# A nanobody against the putative regulator PdtaR

The target is the putative transcriptional regulatory protein PdtaR from a Methylibium species.

Target sequence: MTAYVVAGLAPERIKPVLDVALARFQHEEALRRELADARTQLSDRKLIDRAKGLLMSRQQLSEDEAYARLRKTAMDRGLRVAEVAQRLIDVADMLG

Starting nanobody, numbered sequentially along the chain: QVQLVESGGGLVQAGGSLRLSCTASGYIGDLDDTAWYRQAPGKERELVAAIILGELILYADSVKGRFTISRDNTKNTVSLQMDSLKPEDTAVYYCNARRYRRGSGRYEDFWGQGTQVTVSS

The predicted pose of the binder on its target:
């Protein structure tokens, strides 16, 4: 929320108030961006952990081997590791 | 549009082997996932094996160690080698392929007409 000072004041008294309001707005935007990034990283980690588990159980890979397989697939296809993980989970959910 | 045509089905004795083949119209390398499903009489269609993003392979527990899925981009085919066949493997086998549409966030599915596999006792 940006603070405002309304008409009738000399410019030299208005500018410092506007500068503080702008700095506060910019700080709030940076914090929002950081929070969104952290939420995305957490969500990605959960997907990757599930996909590793599927590879470990169904192909009897170690955790390191499972992650290496996901990373290689992501690199070969130009995808994020979390995207590869999600696609694996989607197909594995069809196994029954 | 991708069309899938299965071949290689038939009658085989228990313990025998059979190789299914699925030929795609168009370049199979453009498809994100390829898979084999099967449907036995009176049962729902089930996933048997899949190749995900051309590299990650999954098998149903019931066929693990006996079936091998593979893809040949040169021949534009997906194959299912079936060894140590059991009467329980009797079903219509369907080739499936998927293409992910990034703009829509949805998979486009393509299915073959199916090929019958019958395993006698």
């Amino acid at each position: 929320m940006t603070a405002y000072v309304v008409a009738g004041l000399a410019p030299e008294r208005i500018k410092p108030v506007l500068d503080v309001a702008l700095a506060r707005f910019q700080h709030e935007e940076a914090l929002r961006r950081e929070l969104a990034d952290a939420r995305t990283q957490l969500s990605d980690r959960k997907l990757i952990d599930r996909a590793k588990g599927l590879l470990m159980s169904r192909q009897q890979l170690s955790e390191d081997e499972a992650y290496a397989r996901l990373r290689k697939t992501a690199m070969d296809r130009g995808l994020r590791v979390a995207e590869v993980a999600q696609r694996l989970i989607d197909v594995a959910d069809m196994l029954g | 549009q991708v069309q899938l045509v299965e071949s290689g089905g038939g009658l085989v004795q228990a313990g025998g082997s059979l190789r299914l083949s699925c030929t795609a119209s168009g370049y199979i390398g453009d498809l994100d996932d390829t898979a084999w499903y099967r449907q036995a009489p009176g049962k729902e269609r089930e996933l048997v094996a899949a190749i995900i993003l051309g590299e990650l392979i999954l098998y149903a527990d019931s066929v693990k160690g006996r079936f091998t899925i593979s893809r040949d981009n040169t021949k534009n085919t997906v194959s299912l080698q079936m060894d140590s066949l059991k009467p329980e493997d009797t079903a219509v086998y369907y080739c499936n392929a998927r293409r992910y549409r990034r703009g829509s966030g949805r998979y486009e599915d393509f299915w073959g007409q199916g090929t019958q596999v019958t395993v006698s006792s």

All structures and binding outcomes described here come from computation, and none has been measured.

## CDR2 and the target's helices

The first mutant is A50Y+L58T. In the binder's CDR2, Ala50 only grazes the target's Val91, while Leu58 rests against the target's Arg58, Leu88, Ala92 and Leu95. Computed binding goes down relative to the starting design, which remains the incumbent. The mutant cannot be placed reliably on the target. Tyrosine may crowd the interface, or threonine may cover too little of a mostly nonpolar patch, but the two effects cannot be separated.

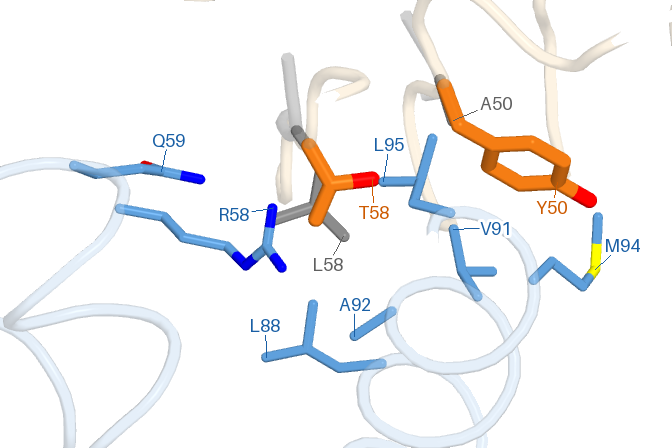
A50Y+L58T, with old side chains in gray, new ones in orange and target residues, including Arg58, Leu88, Val91, Ala92 and Leu95, in blue. Only one of the repeated predictions is pictured each time, with dashes for its possible hydrogen bonds; the text counts only contacts that most of the models share.

L56A+L58P replaces Leu58 again, together with the binder's Leu56, which lies against the target's Arg69, Thr73 and Leu88. This mutant is a far poorer predicted binder, and no dependable binding position emerges. Both mutations remove hydrophobic surface, and proline also restricts the backbone, so either could be responsible.

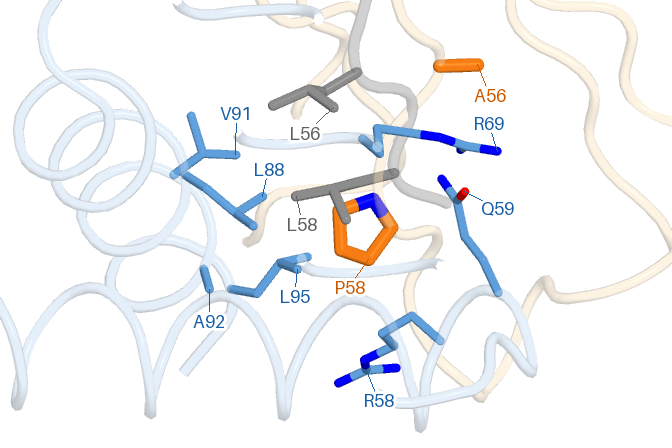
L56A+L58P near the target's Arg58, Arg69, Leu88, Val91, Ala92 and Leu95.

L56K changes only the leucine that meets the target's Arg69, Thr73 and Leu88. It ranks far lower than the incumbent, with its placement left uncertain. A likely reason is that lysine brings a positive charge into a largely nonpolar site, next to an arginine of the same charge.

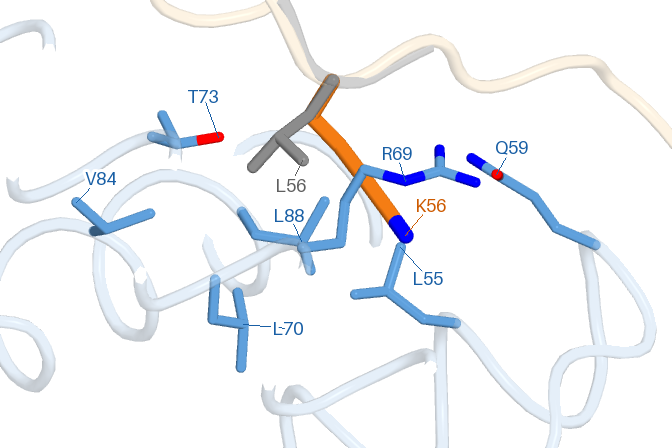
L56K, laid onto the earlier design's pose, among the target's Leu55, Arg69, Leu70, Thr73, Val84 and Leu88.

L56P puts proline in place of the same leucine. The mutation is predicted to be harmful, and again the complex has no trustworthy geometry. Proline is nonpolar, but it probably reaches too short a distance toward the target's Leu88 and may distort CDR2.

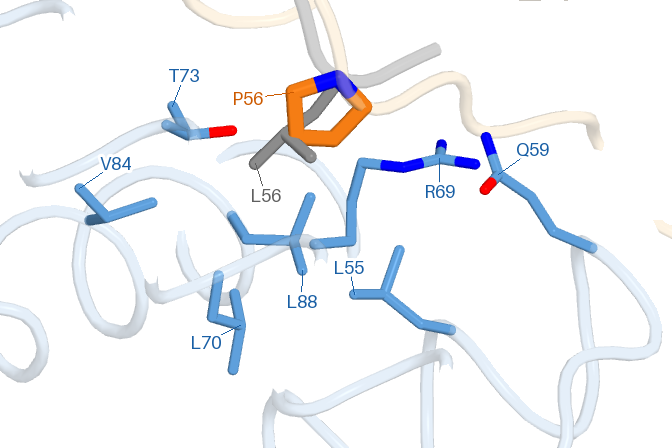
L56P with the target's Leu55, Arg69, Leu70, Thr73, Val84 and Leu88.

I52V trims one carbon from the binder's Ile52, which sits against the target's Arg87, Leu88 and Val91. Computed binding goes up sharply, and this mutant becomes the incumbent. Valine keeps the same partners. Elsewhere, the binder's Tyr107 now packs against and hydrogen bonds to the target's Asp90, and framework Leu47 reaches the target's Val91. The binder's Arg71 is no longer close to the like-charged target Arg77, although binder Leu58 loses touch with target Leu95. The smaller side chain may let the whole binder settle more comfortably against the helix.

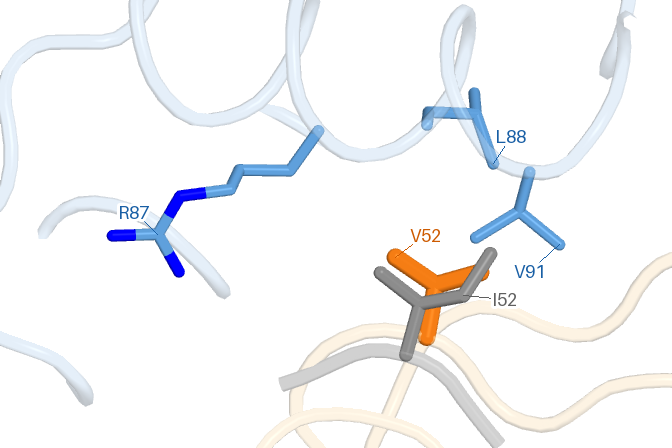
I52V beside the target's Arg87, Leu88 and Val91.

V52I+I57Y restores isoleucine at that contact and replaces the binder's Ile57, whose backbone hydrogen bonds to the target's Gln59. The pair is computed to be strongly unfavorable. Tyr57 keeps the backbone bond, but Ile52 misses the target's Leu88, and the binder's Tyr107 lets go of Asp90. Undoing I52V plausibly explains much of the loss, leaving the effect of I57Y unknown.

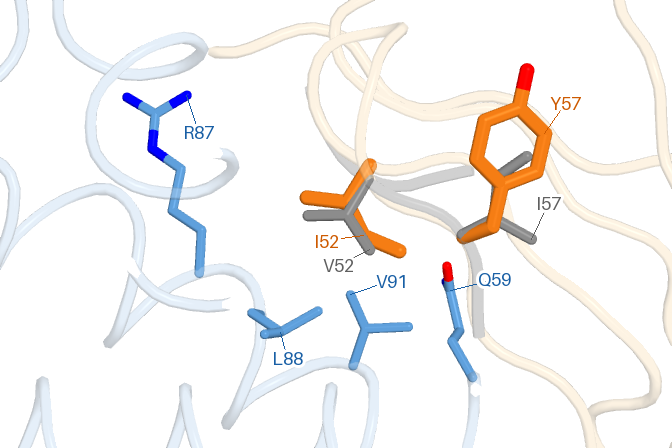
V52I+I57Y with the target's Gln59, Arg87, Leu88 and Val91.

## Around the target's Arg87 and Asp90

Y107F removes the hydroxyl from the CDR3 tyrosine that packs against and hydrogen bonds to the target's Asp90. The mutant ranks lower than the incumbent, which still carries only I52V. Phe107 makes no lasting contact with the target, suggesting that the hydroxyl is what holds the ring beside the carboxylate.

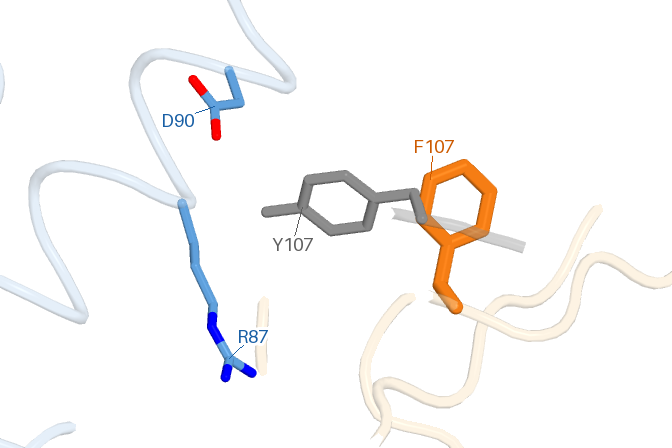
Y107F near the target's Arg87 and Asp90.

Y100W enlarges another CDR3 ring, Tyr100, which lies against the target's Arg87. Computed binding goes down. Tryptophan scarcely reaches the arginine, and the binder's Val52 loses its contact there too. The bond from binder Tyr107 to target Asp90 disappears, as does the packing of binder Tyr37 against target Met94. Aromatic rings often pair well with arginine, but this larger one appears to fit less well.

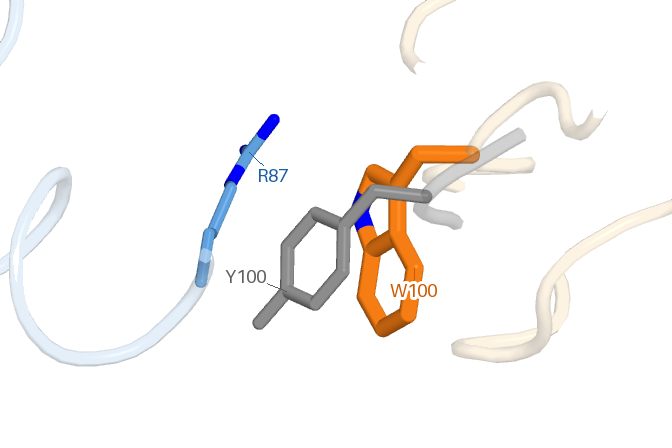
Y100W beside the target's Arg87.

D32E lengthens the CDR1 aspartate that forms salt bridges with the target's Arg77 and Arg87. The result is a poorer predicted binder. Glu32 keeps only the bridge to Arg87, the binder's Leu53 stops packing against Arg77, and its Tyr107 trades a hydrogen bond to Asp90 for one to Arg87. Since the charge is unchanged, the shorter aspartate probably suits the spacing of the arginines better.

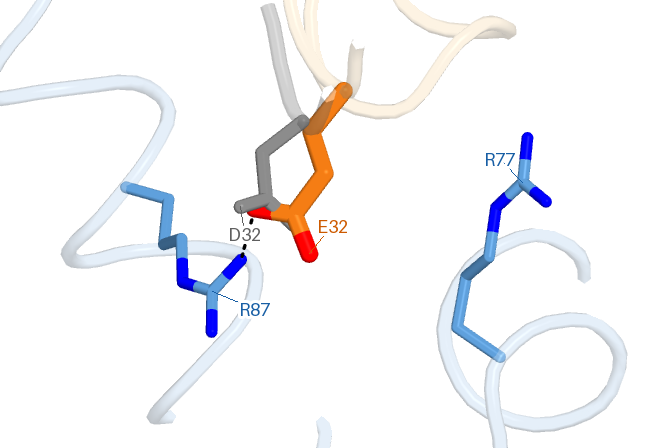
D32E with the target's Arg77 and Arg87.

## Side-chain size and charge in CDR2 and CDR3

A50L+L58K revisits the binder's Ala50, at the edge of the target's Val91, and Leu58, which in this incumbent contacts the target's Arg58, Leu88, Val91 and Ala92. The combination is predicted to be very harmful and yields no convincing arrangement of the complex. Lysine would put a charge on a hydrophobic patch beside an arginine, and leucine may be too bulky for position 50. The two mutations arrive together, so the blame cannot be divided.

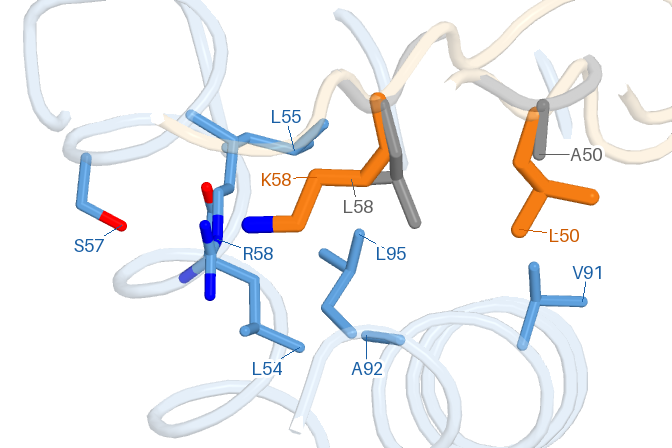
A50L+L58K, laid onto the earlier design's pose, near the target's Leu55, Arg58, Val91, Ala92 and Leu95.

G54V adds a side chain to a CDR2 glycine that just brushes the target's Arg77. It is computed to be unfavorable. Valine makes no better contact, and the neighboring binder Leu53 loses its packing against Arg77. The loop may need a backbone shape that glycine adopts more easily than a branched residue.

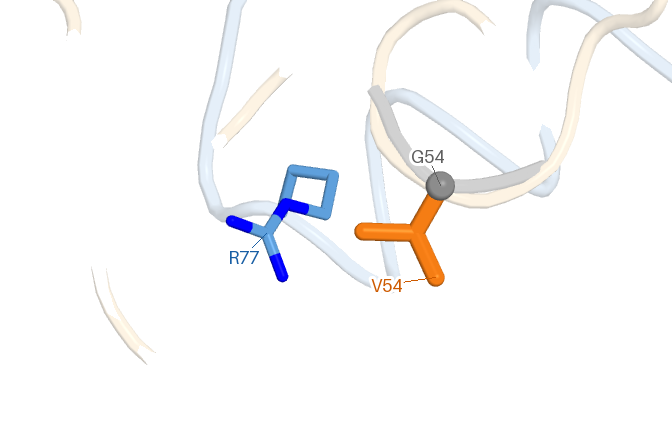
G54V beside the target's Arg77.

Y100L swaps the binder's ring on the target's Arg87 for an aliphatic side chain. This mutant ranks lower. Leucine makes only glancing contact with the arginine, and packing is lost between binder Tyr107 and target Asp90 and between binder Tyr37 and target Met94. Taken with Y100W, this suggests that tyrosine's particular shape matters more than hydrophobicity alone.

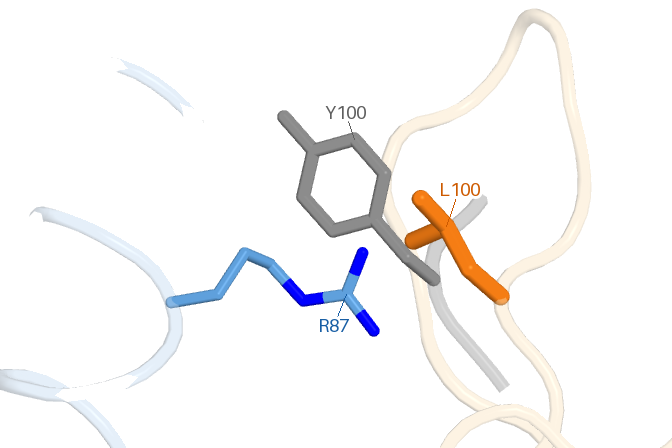
Y100L beside the target's Arg87.

L53V+Y59F alters two CDR2 residues. Leu53 packs against the target's Thr73, Arg77, Leu79, Val84 and Arg87 and makes a backbone hydrogen bond to Arg77, whereas Tyr59 lightly touches the target's Arg58 and Leu95. Computed binding goes down. Val53 keeps the backbone bond but falls short of Leu79 and Val84, and Phe59 stays peripheral. Salt bridges from binder Asp32 to target Arg77 and from binder Glu55 to target Lys72 also vanish. The shorter reach at 53 is a plausible cause, though Y59F may contribute.

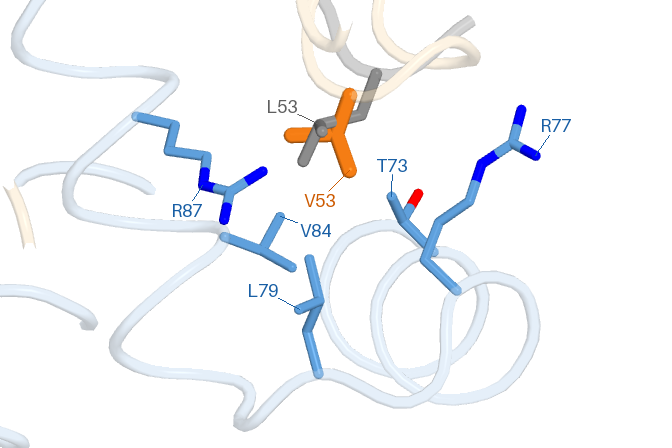
L53V among the target's Thr73, Arg77, Leu79, Val84 and Arg87.

Y100E replaces the tyrosine resting on the target's Arg87 with an acid. The mutation is predicted to be harmful. Despite its complementary charge, Glu100 finds no stable partner on the target. The salt bridge to Arg87 passes from the binder's Asp32 to its Asp33, and its Tyr107 leaves Asp90 for Arg87. With acids already nearby, another apparently cannot make up for the ring's packing.

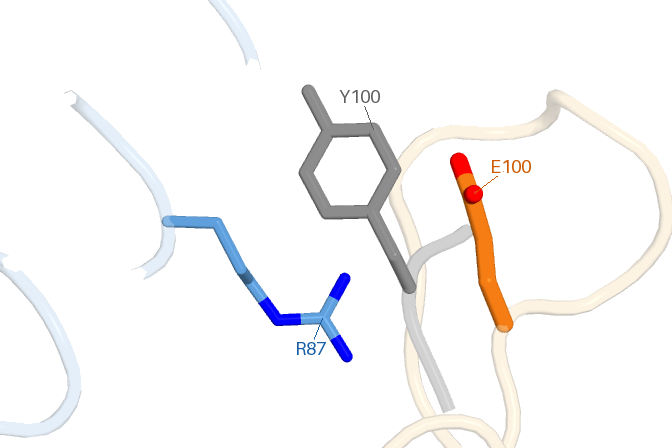
Y100E near the target's Arg87.

## The target's helical pocket and the Arg77 edge

L56F+Y107F changes the binder leucine that contacts the target's Arg69, Thr73 and Leu88, along with the tyrosine bonded to the target's Asp90. The mutant is a better predicted binder and becomes the incumbent, with I52V retained. Phe56 keeps the leucine's partners and extends to the target's Leu55, Leu70 and Val84, while the binder's Glu55 gains a salt bridge to Arg69. Phe107 again has no steady partner, and binder Asp32 loses its bridge to Arg87. Because Y107F alone ranks lower, the gain most likely comes from L56F filling a hydrophobic pocket that lysine and proline suit poorly.

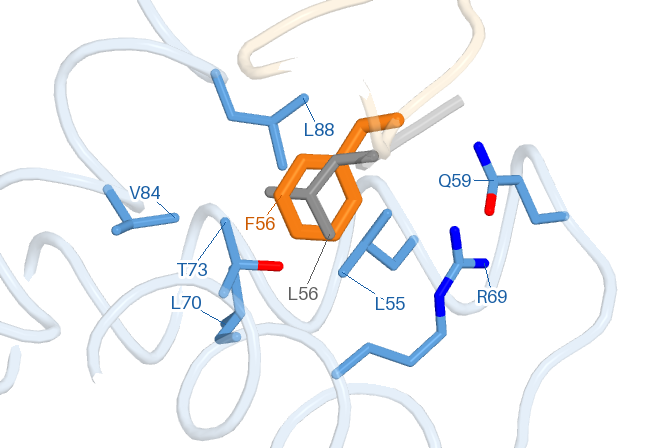
L56F among the target's Leu55, Arg69, Leu70, Thr73, Val84 and Leu88.

L31R places arginine in CDR1, where Leu31 has only marginal contact with the target's Arg77. Computed binding goes up, and the mutation joins the incumbent. Arg31 packs against Arg77 and hydrogen bonds to its backbone, while its own backbone bonds to the target's Arg87. The binder's Asp30 also engages Arg77, and its Asp33 forms a salt bridge with Arg87. In exchange, Arg77 loses its bridge to binder Asp32 and its packing against binder Leu53. The long polar side chain seems to anchor CDR1 to the target's backbone, outweighing repulsion between the arginines.

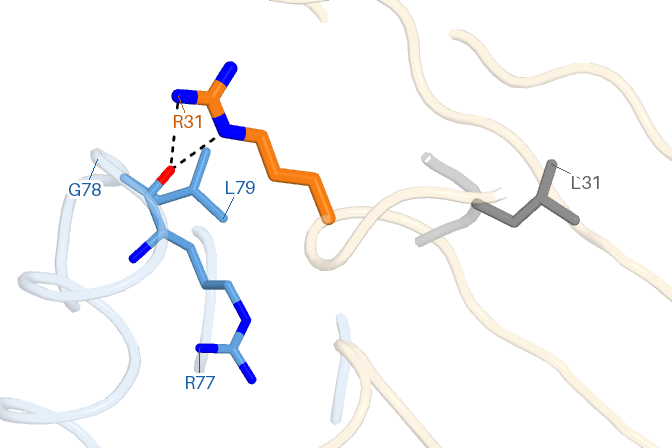
L31R, with the old binder laid onto the new pose, beside the target's Arg77, Gly78 and Leu79.

L53N substitutes a polar side chain for the binder leucine that now packs against the target's Thr73, Leu79, Val84 and Arg87. It ranks lower than the incumbent. Asn53 preserves the backbone bond to Arg77 and the packing against Arg87 but loses Thr73, Leu79 and Val84. In CDR1, Asp30 stops packing against Arg77 and Asp33 loses its bridge to Arg87. Like valine, asparagine misses the target's Leu79 and Val84, suggesting that this site needs both reach and nonpolar character.

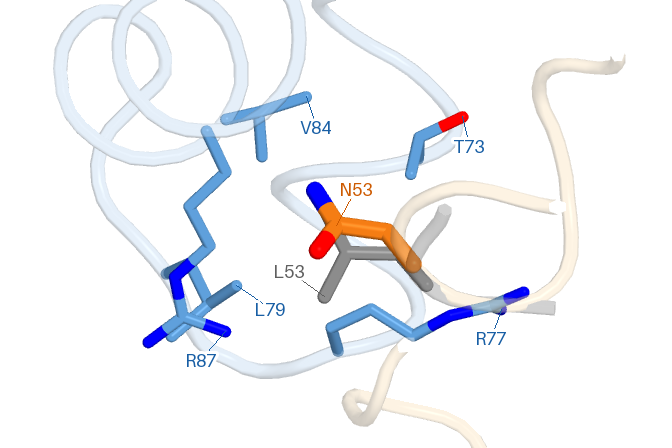
L53N among the target's Thr73, Arg77, Leu79, Val84 and Arg87.

## What the target wants from a binder

The best design overall carries L31R+I52V+L56F+Y107F. It ranks far higher than the starting nanobody, and its interface is predicted with confidence.

Final sequence: QVQLVESGGGLVQAGGSLRLSCTASGYIGDRDDTAWYRQAPGKERELVAAIVLGEFILYADSVKGRFTISRDNTKNTVSLQMDSLKPEDTAVYYCNARRYRRGSGRFEDFWGQGTQVTVSS

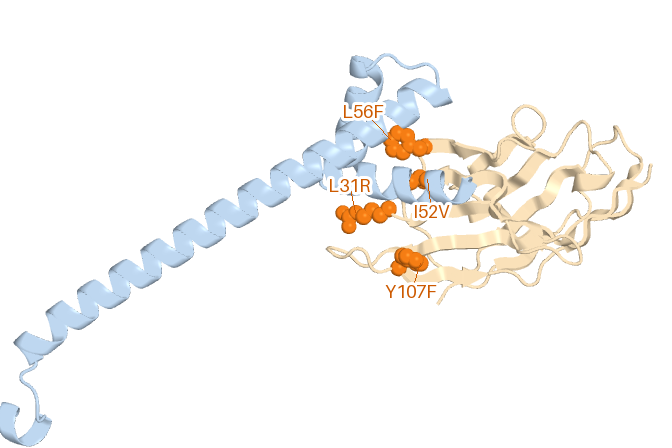
The final complex, with the target in pale blue, the binder in pale orange and side chains that differ from the start as orange spheres.

The predictions favor a hydrophobic CDR2 with each side chain sized to its site. Binder position 52 prefers valine to isoleucine against the target's Arg87 and Val91. Position 53 suits leucine, which reaches the target's Leu79 and Val84. Position 56 suits phenylalanine, in the pocket lined by the target's Leu55, Leu70, Val84 and Leu88. Binder Leu58 covers the target's Leu88, Val91, Ala92 and Leu95, and framework Leu47 extends that surface to Met94.

Around this core, the predictions favor well-placed polar and aromatic groups: binder Arg31 at the backbone of target Arg77, a CDR1 aspartate and Tyr100 at target Arg87, and Glu55 at target Arg69. The backbones of binder positions 53 and 57 bond to the target's Arg77 and Gln59. Phe107 is carried along without evidence of benefit, and tyrosine ranks higher where the two are compared directly.

The changes computed to be unfavorable, and so the ones to avoid, are lysine or proline at 56, asparagine at 53, valine at 54, glutamate at 32, and tryptophan, leucine or glutamate at 100. Enlarging Ala50 and replacing Leu58 also look risky, although those mutations are seen only in pairs.